Interviewer: The target is a thioesterase from an Oceanospirillaceae bacterium, possibly just one domain of it: MISLEQLKKDYVDVIPVVVKWGEMDAFQHVNNTVYIRYIEDGRLGIFERLGMAEDLRATNKGPIFASITCDYLAPVTYPDTVWVASNIQQTSDKKITLEQVIYSEKLGKLAAKATSLCIYYDYQALRSCEITKNISQALDELNS

The starting binder is a nanobody, numbered sequentially rather than by an antibody scheme: EVQLVESGGGLVQAGGSLRLSCVASGITFGSYSMAWYRQPPGNERDWVATIYKENTAYADSVKGRFTVSRDNAKNTLYLQMNSLEPEDTATYYCWDSRRRIWGQGTLVTVSS

Modelled complex:
């Protein structure tokens, strides 16, 4: 059983997301699609931390979301705060992989676990490309 | 050069209030997370509060008494501390997650 303190040590980025009453569906739990939106919040937060938006403006190159696998481990209910914890690494010259979890403060345990794949993309040429040097360096520094 | 400078610490009686500020220079605040930590005398640095966009979260020991906020136009992070207790005595640090930097700290002493 992982604690919030240990989560902050094991993952390079950990952000809070406050659960909203309107995110629950008719079964009185947060809907599965909302878990994916929490995971997206964590992904976009770590991308901002790496400077991807600035680099995209400079190079016209950035990630495209390719796939996600999400294991739903526990139901989240309002009120709660969840923590999206993310690890990220370059897994090829073009690929970035994220390993992310959702931790529920109320439940005191993981509510979801996800693996996401992004492919670097040239938005001017409209095809996949290598990850830029700036972002590869930022990833190396983040993981060092 | 990017620096974080905390201020607003001092001596206060139990039950009192203080507002801490953390001003950044050399950067513009974005939507990335920022946090307050504290280090009680002779102890390790403990997490206090985090703000990420409109989301805030607090350590159990400060919930209901402390409020974290930010003003991106002023590049300033705030910690409003109410109903202070002697156990809140610590050096308080600002943390910028994007650049992984700490401020120099501001001392808060709460007397009984």
């Amino acid at each position: 059983m992982i604690s919030l303190e240990q989560l902050k040590k094991d993952y390079v980025d950990v952000i809070p997301v406050v659960v909203k009453w309107g995110e629950m569906d008719a079964f009185q739990h947060v809907n599965n699609t909302v878990y994916i939106r929490y995971i997206e919040d964590g992904r976009l937060g770590i991308f901002e931390r790496l400077g991807m938006a600035e680099d995209l403006r400079a190079t016209n190159k950035g990630p495209i979301f390719a796939s996600i696998t999400c294991d739903y481990l526990a139901p989240v209910t309002y009120p709660d705060t969840v923590w999206v914890a993310s690890n990220i690494q370059q897994t090829s010259d073009k690929k970035i992989t994220l390993e992310q979890v959702i931790y529920s403060e109320k439940l005191g345990k993981l509510a979801a676990k996800a693996t996401s794949l992004c492919i670097y993309y040239d938005y001017q040429a409209l095809r996949s490309c290598e990850i830029t040097k700036n972002i590869s360096q930022a990833l190396d520094e983040l993981n060092s | 050069e990017v620096q974080l400078v905390e201020s607003g610490g001092g001596l206060v009686q139990a039950g009192g209030s203080l507002r801490l500020s953390c001003v950044a220079s050399g950067i513009t605040f974005g939507s990335y997370s920022m946090a307050w930590y504290r280090q009680p005398p002779g102890n390790e640095r403990d997490w206090v509060a985090t703000i990420y966009k409109e989301n805030t979260a607090y350590a159990d020991s400060v919930k209901g008494r402390f409020t974290v906020s930010r003003d991106n136009a002023k590049n300033t992070l705030y910690l409003q501390m109410n109903s202070l207790e002697p156990e809140d005595t610590a050096t308080y640090y600002c943390w910028d997650s994007r650049r992984r930097i700490w401020g120099q700290g501001t001392l808060v002493t709460v007397s009984s």

How does it sit?

Designer: Every structure and binding effect here is a computational prediction, with no experimental measurement behind it. The binder's CDR2 lies along a target strand, with Y52 against the target's I15 and P16, N55 hydrogen-bonding to the backbone of V18, and T50 and A57 against P16 and W83. The binder's CDR1 meets the helix residue E48, while CDR3 reaches R49, E54 and L142. From the framework, W47 rests on the target's K8 and W83, and K63 forms a salt bridge with E105.

Interviewer: Round one is S97Q, in CDR3. Is that variant worse at binding than the starting design?

Designer: No, it is predicted to be better, and it becomes the template, the best design so far and the base for the next substitution. Serine makes a backbone hydrogen bond to the target's R49. Glutamine keeps it and adds hydrogen bonds to D13 and the backbone of V14, probably because its longer, polar side chain reaches the strand. Elsewhere, the binder's Y32 picks up the target's D13, G45 and R49, while its S31 loses a backbone bond to E48 and its Y52 leaves G45.

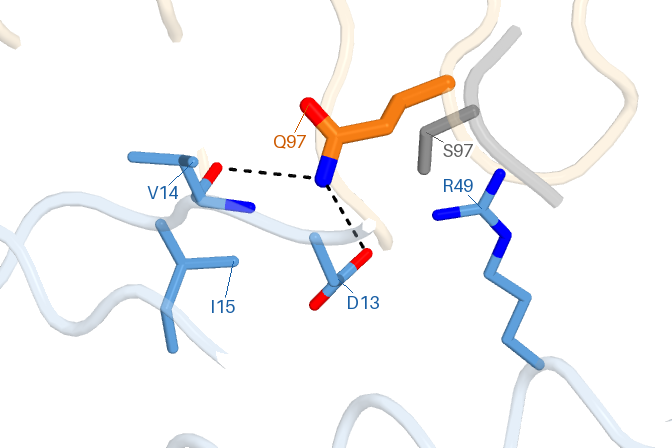
S97Q is shown with the old side chain in gray, the new one in orange, and target residues D13, V14, I15 and R49 in blue. Here and below, any dashes link polar atoms that lie close in one sampled model; the text goes by what most predictions agree on, which may be fewer bonds.

Interviewer: Round two pairs Y32Q in CDR1 with T50W in CDR2. Would they make the binder better?

Designer: Probably, yes. The pair is predicted to improve binding, and both enter the template. Position 32 gives up the target's D13, G45 and R49, with glutamine finding no lasting partner in this model. Tryptophan at 50 keeps threonine's contacts with P16 and W83 and extends to K8 and V14, and the binder's Q97 settles against D13. A broad ring covering more nonpolar surface is a plausible reason, but neither substitution appears alone, so neither can take the credit.

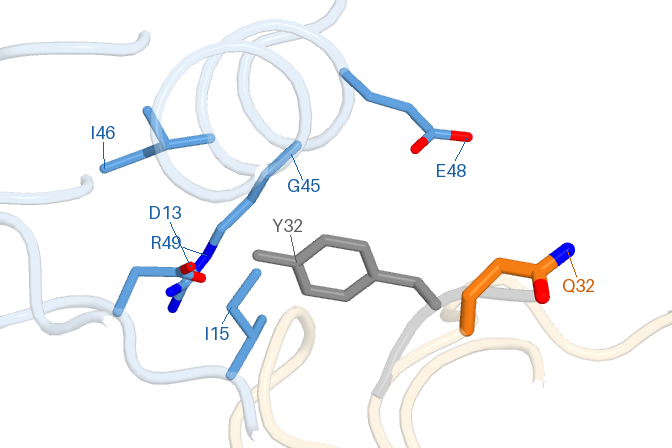
Y32Q is shown with the target's D13, I15, G45, I46, E48 and R49.

Interviewer: Round three combines A57I in CDR2 with Q97Y. Does that outperform the template?

Designer: No, it is predicted to underperform by a wide margin, with no dependable binding position. The binder's A57 sits against the target's P16 and W83, where isoleucine may be too bulky, and tyrosine at 97 removes the amide that reaches the target strand. Either could be responsible.

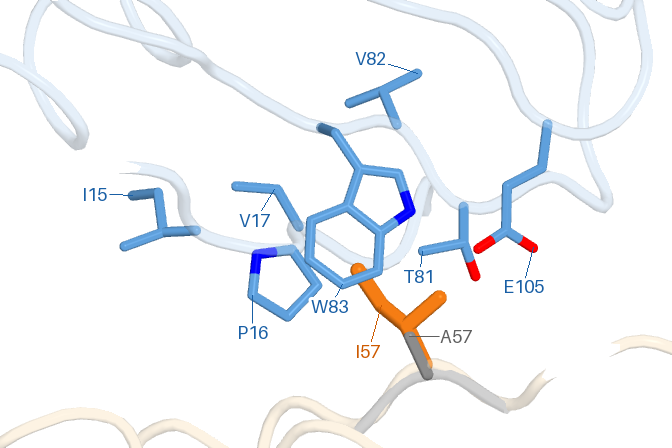
A57I is laid onto the earlier design's pose, near the target's I15, P16, V17, W83 and E105.

Interviewer: In what direction, if any, would round four's Y52L move binding?

Designer: Steeply downward, by prediction, and the model cannot place the binder reliably. The tyrosine lies against the target's I15 and P16. Leucine is hydrophobic too, but a branched side chain may be a poor stand-in for a flat ring against proline.

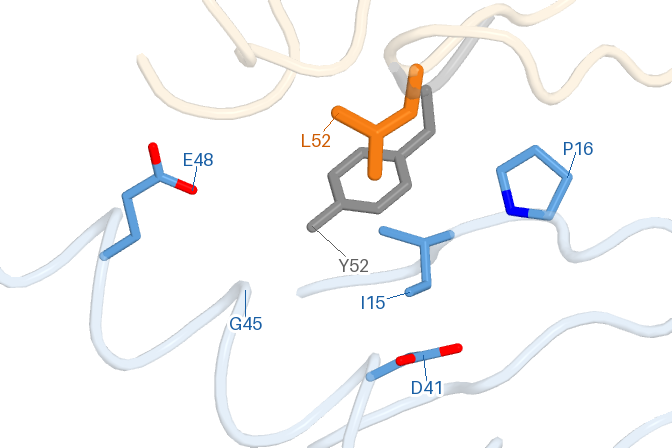
Y52L is laid onto the earlier pose, beside the target's I15, P16, D41, G45 and E48.

Interviewer: Round five is R98S, in CDR3. Is it worse than the template?

Designer: Yes, far worse in the prediction, and the docking becomes uncertain. The binder's R98 lies against the target's R49. Despite their like charges, arginines can stack through their flat ends and long stems, and serine is presumably too short to supply that surface.

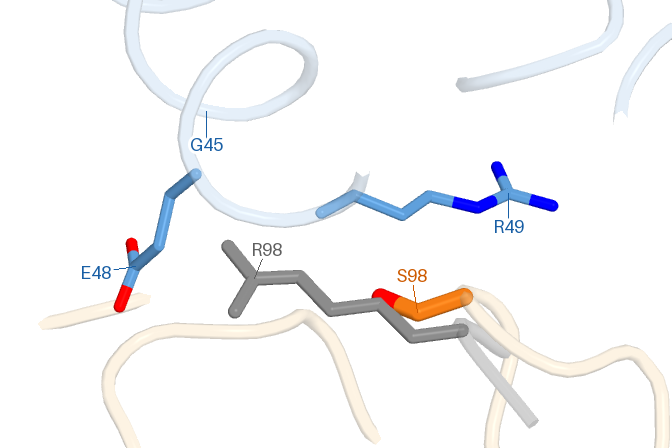
R98S is shown with the target's G45, E48 and R49.

Interviewer: Would S33K, in CDR1, make the binder better in round six?

Designer: Probably not; predicted binding looks much worse, with no settled arrangement. The serine only grazes the target's V14. A long, charged lysine may be hard to accommodate beside that nonpolar stretch of strand.

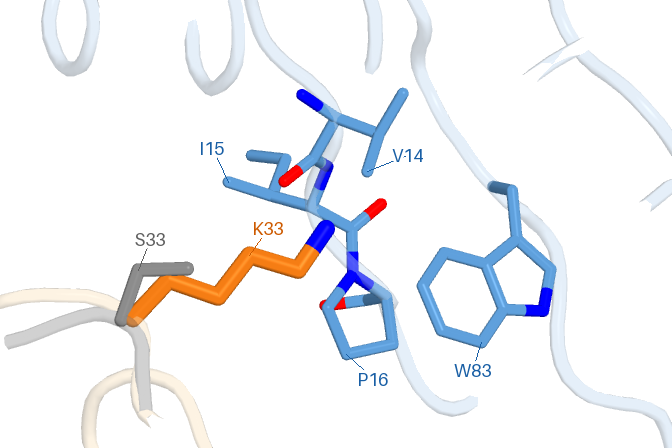
S33K is overlaid on the earlier pose, with the target's V14, I15, P16 and W83.

Interviewer: Round seven brings Y58M in CDR2 together with Q97L. Does this variant outperform the template?

Designer: No, it is expected to fall far short, and its placement is unreliable. The binder's Y58 has no persistent target contact, whereas Q97 meets the target's D13, V14 and R49. Leucine's side chain cannot hydrogen-bond, which makes it the natural suspect, although Y58M could affect the binder's own structure.

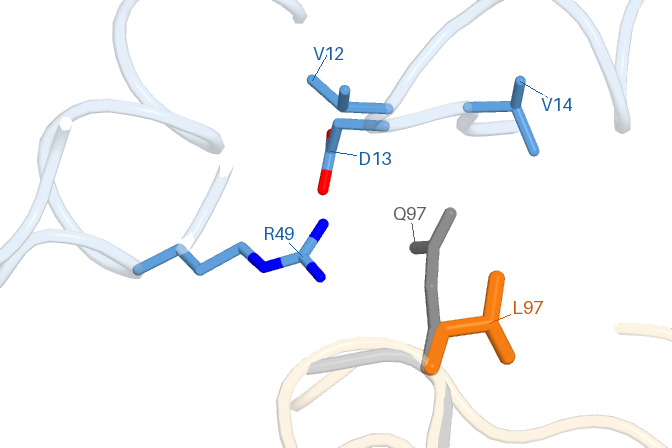
Q97L is laid onto the earlier pose, near the target's V12, D13, V14 and R49.

Interviewer: Round eight is S33V. Which way, if at all, would binding move?

Designer: Upward, in the prediction, so V33 joins the template. Where serine brushes the target's V14, valine nestles against I15, although the binder's W47 loses touch with K8. Taken with the lysine result, this suggests a spot suited to a compact, nonpolar side chain.

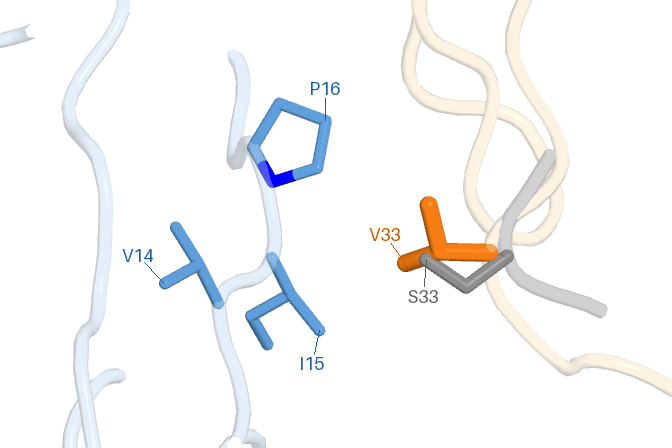
S33V is shown beside the target's V14, I15 and P16.

Interviewer: Round nine has V33S and Q97F. Is that worse than the template?

Designer: Yes, it is predicted to be much worse, with no trustworthy fit. The pair removes the valine that meets the target's I15 and the amide that bonds to D13 and V14. The previous template docks with serine at 33, so phenylalanine is the likelier cause of so large a drop.

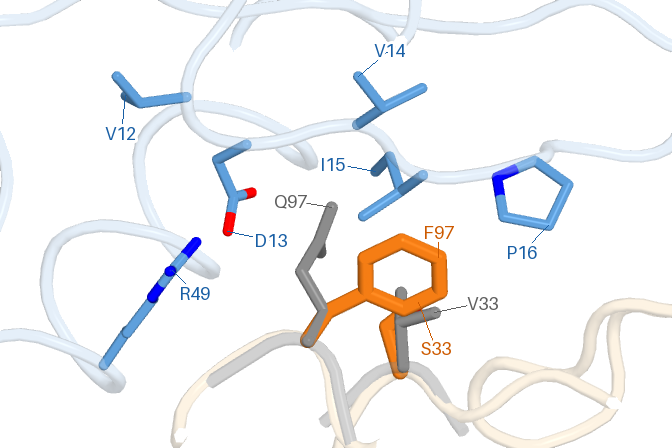
Q97F and V33S are overlaid on the earlier pose, with the target's V12, D13, V14, I15, P16 and R49.

Interviewer: Would round ten's R100L, in CDR3, improve the binder?

Designer: Probably not; it looks worse in the prediction. The binder's R100 sits near the target's R49, so removing its charge might seem helpful. But it also rests against the target's L142 and hydrogen-bonds to that backbone, while leucine merely skims R49. The lost contacts apparently outweigh any relief from repulsion.

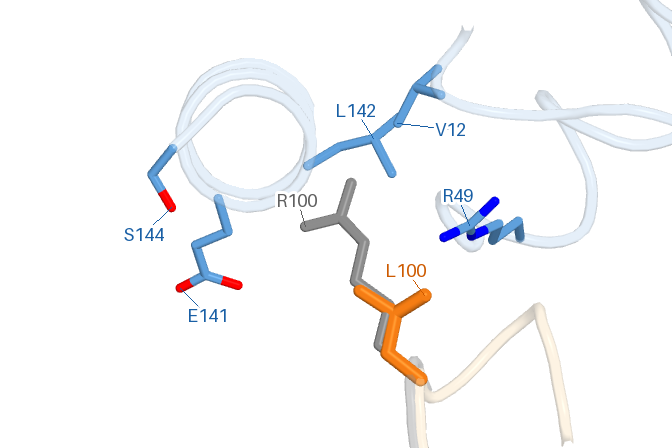
R100L is shown with the target's V12, R49, E141, L142 and S144.

Interviewer: Round eleven is Q97Y alone. Does it outperform the template?

Designer: No, its computed binding is far poorer, and no clear docking emerges. So tyrosine can do this damage without A57I. Its hydroxyl can hydrogen-bond, but the large, rigid ring probably cannot reproduce glutamine's fit against the target's D13 and V14.

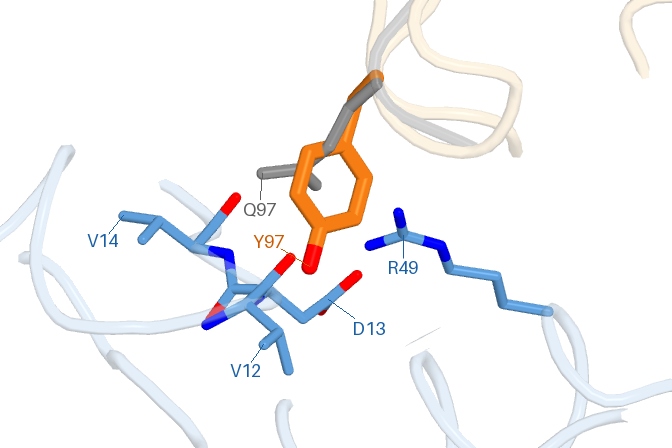
Q97Y is laid onto the earlier pose, near the target's V12, D13, V14 and R49.

Interviewer: In what direction, if any, would N55D in CDR2 take binding in round twelve?

Designer: Sharply downward, by prediction, and the binder sits differently. Asparagine lies along the target's P16, V17 and V18 and hydrogen-bonds to the V18 backbone; aspartate only keeps contact with V18. It is about the same size, but its charged side chain cannot donate a hydrogen bond, which may be what this strand needs.

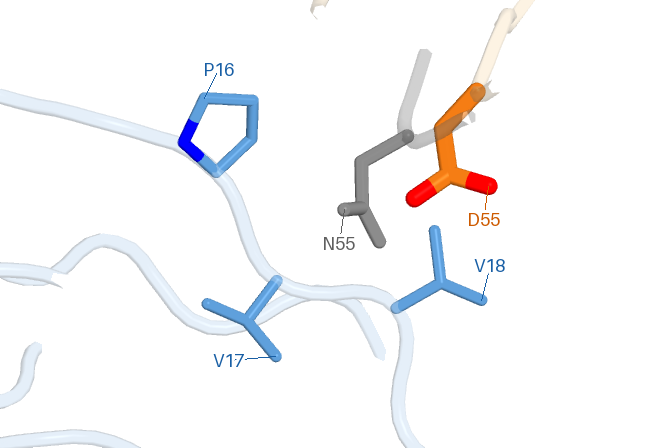
N55D is shown with the target's P16, V17 and V18.

Interviewer: Round thirteen joins S31G in CDR1 with Y52F. Is the variant worse than the template?

Designer: Yes, far worse as modelled, with its position left in doubt. Glycine removes the hydroxyl available to bond with the target's E48 and may loosen the loop. Phenylalanine keeps a ring for I15 and P16 but drops tyrosine's hydroxyl. The two effects cannot be separated here.

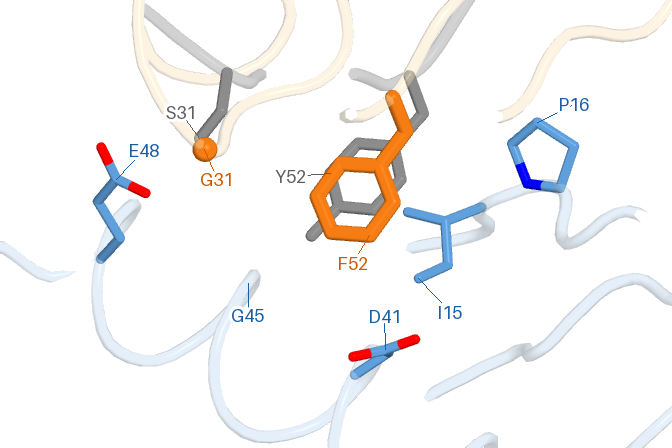
Y52F and S31G are shown with the target's I15, P16, D41, G45 and E48.

Interviewer: Would N55E make the binder better in round fourteen?

Designer: Probably not; it is predicted to be much worse, and the model finds no convincing fit. Glutamate is longer than aspartate but likewise replaces the amide with an acid. Both results suggest that a neutral donor suits the target's V18 backbone better than a negative charge does.

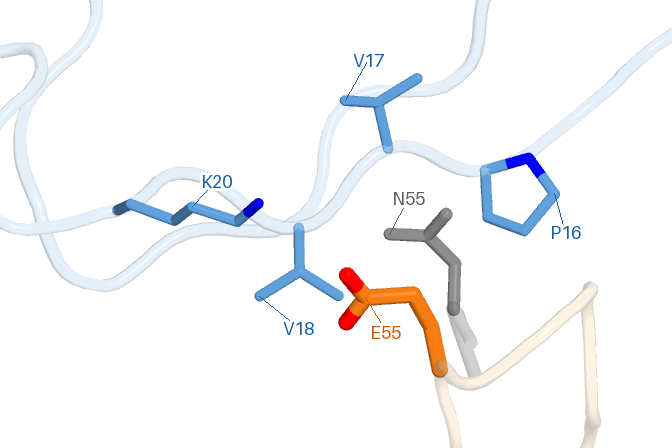
N55E is shown with the target's P16, V17, V18 and K20.

Interviewer: Round fifteen is Y52N. Does it outperform the template?

Designer: No, predicted binding drops greatly, again without a reliable placement. Asparagine is polar but offers little surface to the target's I15 and P16. Since leucine also fares badly, the site may need tyrosine's particular mix of ring and hydroxyl.

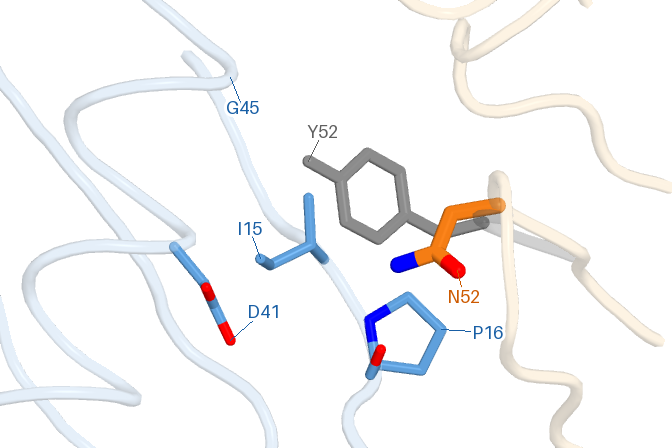
Y52N is overlaid on the earlier pose, with the target's I15, P16, D41 and G45.

Interviewer: Which design comes out best overall?

Designer: The round-eight template, carrying Y32Q, S33V, T50W and S97Q: EVQLVESGGGLVQAGGSLRLSCVASGITFGSQVMAWYRQPPGNERDWVAWIYKENTAYADSVKGRFTVSRDNAKNTLYLQMNSLEPEDTATYYCWDQRRRIWGQGTLVTVSS

It is predicted to bind far better than the starting design, with a confidently modelled interface. In this model the binder's Q32 does find partners, hydrogen-bonding to the target's E48 and resting against R49.

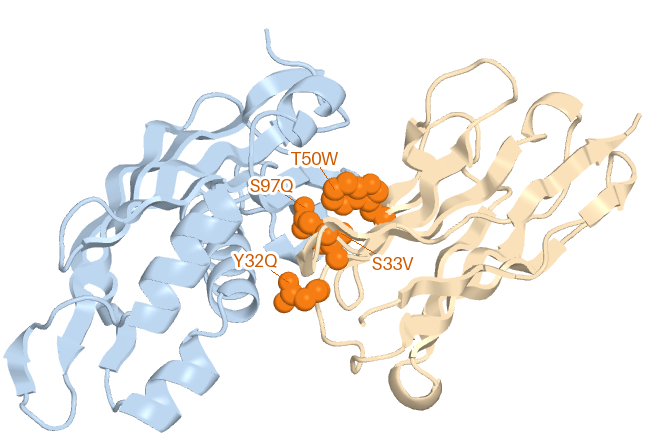
The whole final complex is shown with the target in pale blue, the binder in pale orange, and the side chains that differ from the start as orange spheres.

Interviewer: So what does this target want from a binder?

Designer: The predictions favor nonpolar cover over the target's V14, I15, P16 and W83, from a compact valine at binder position 33, tyrosine at 52 and tryptophan at 50, though that tryptophan's benefit is seen only alongside Y32Q. They favor neutral amides along the same strand: glutamine at 97 for the target's D13 and V14, and asparagine at 55 for V18. They also favor keeping the arginines at 98 and 100, against the target's R49 and L142. They argue against lysine at 33, acids at 55, leucine or asparagine at 52, and tyrosine at 97, and probably phenylalanine or leucine there too.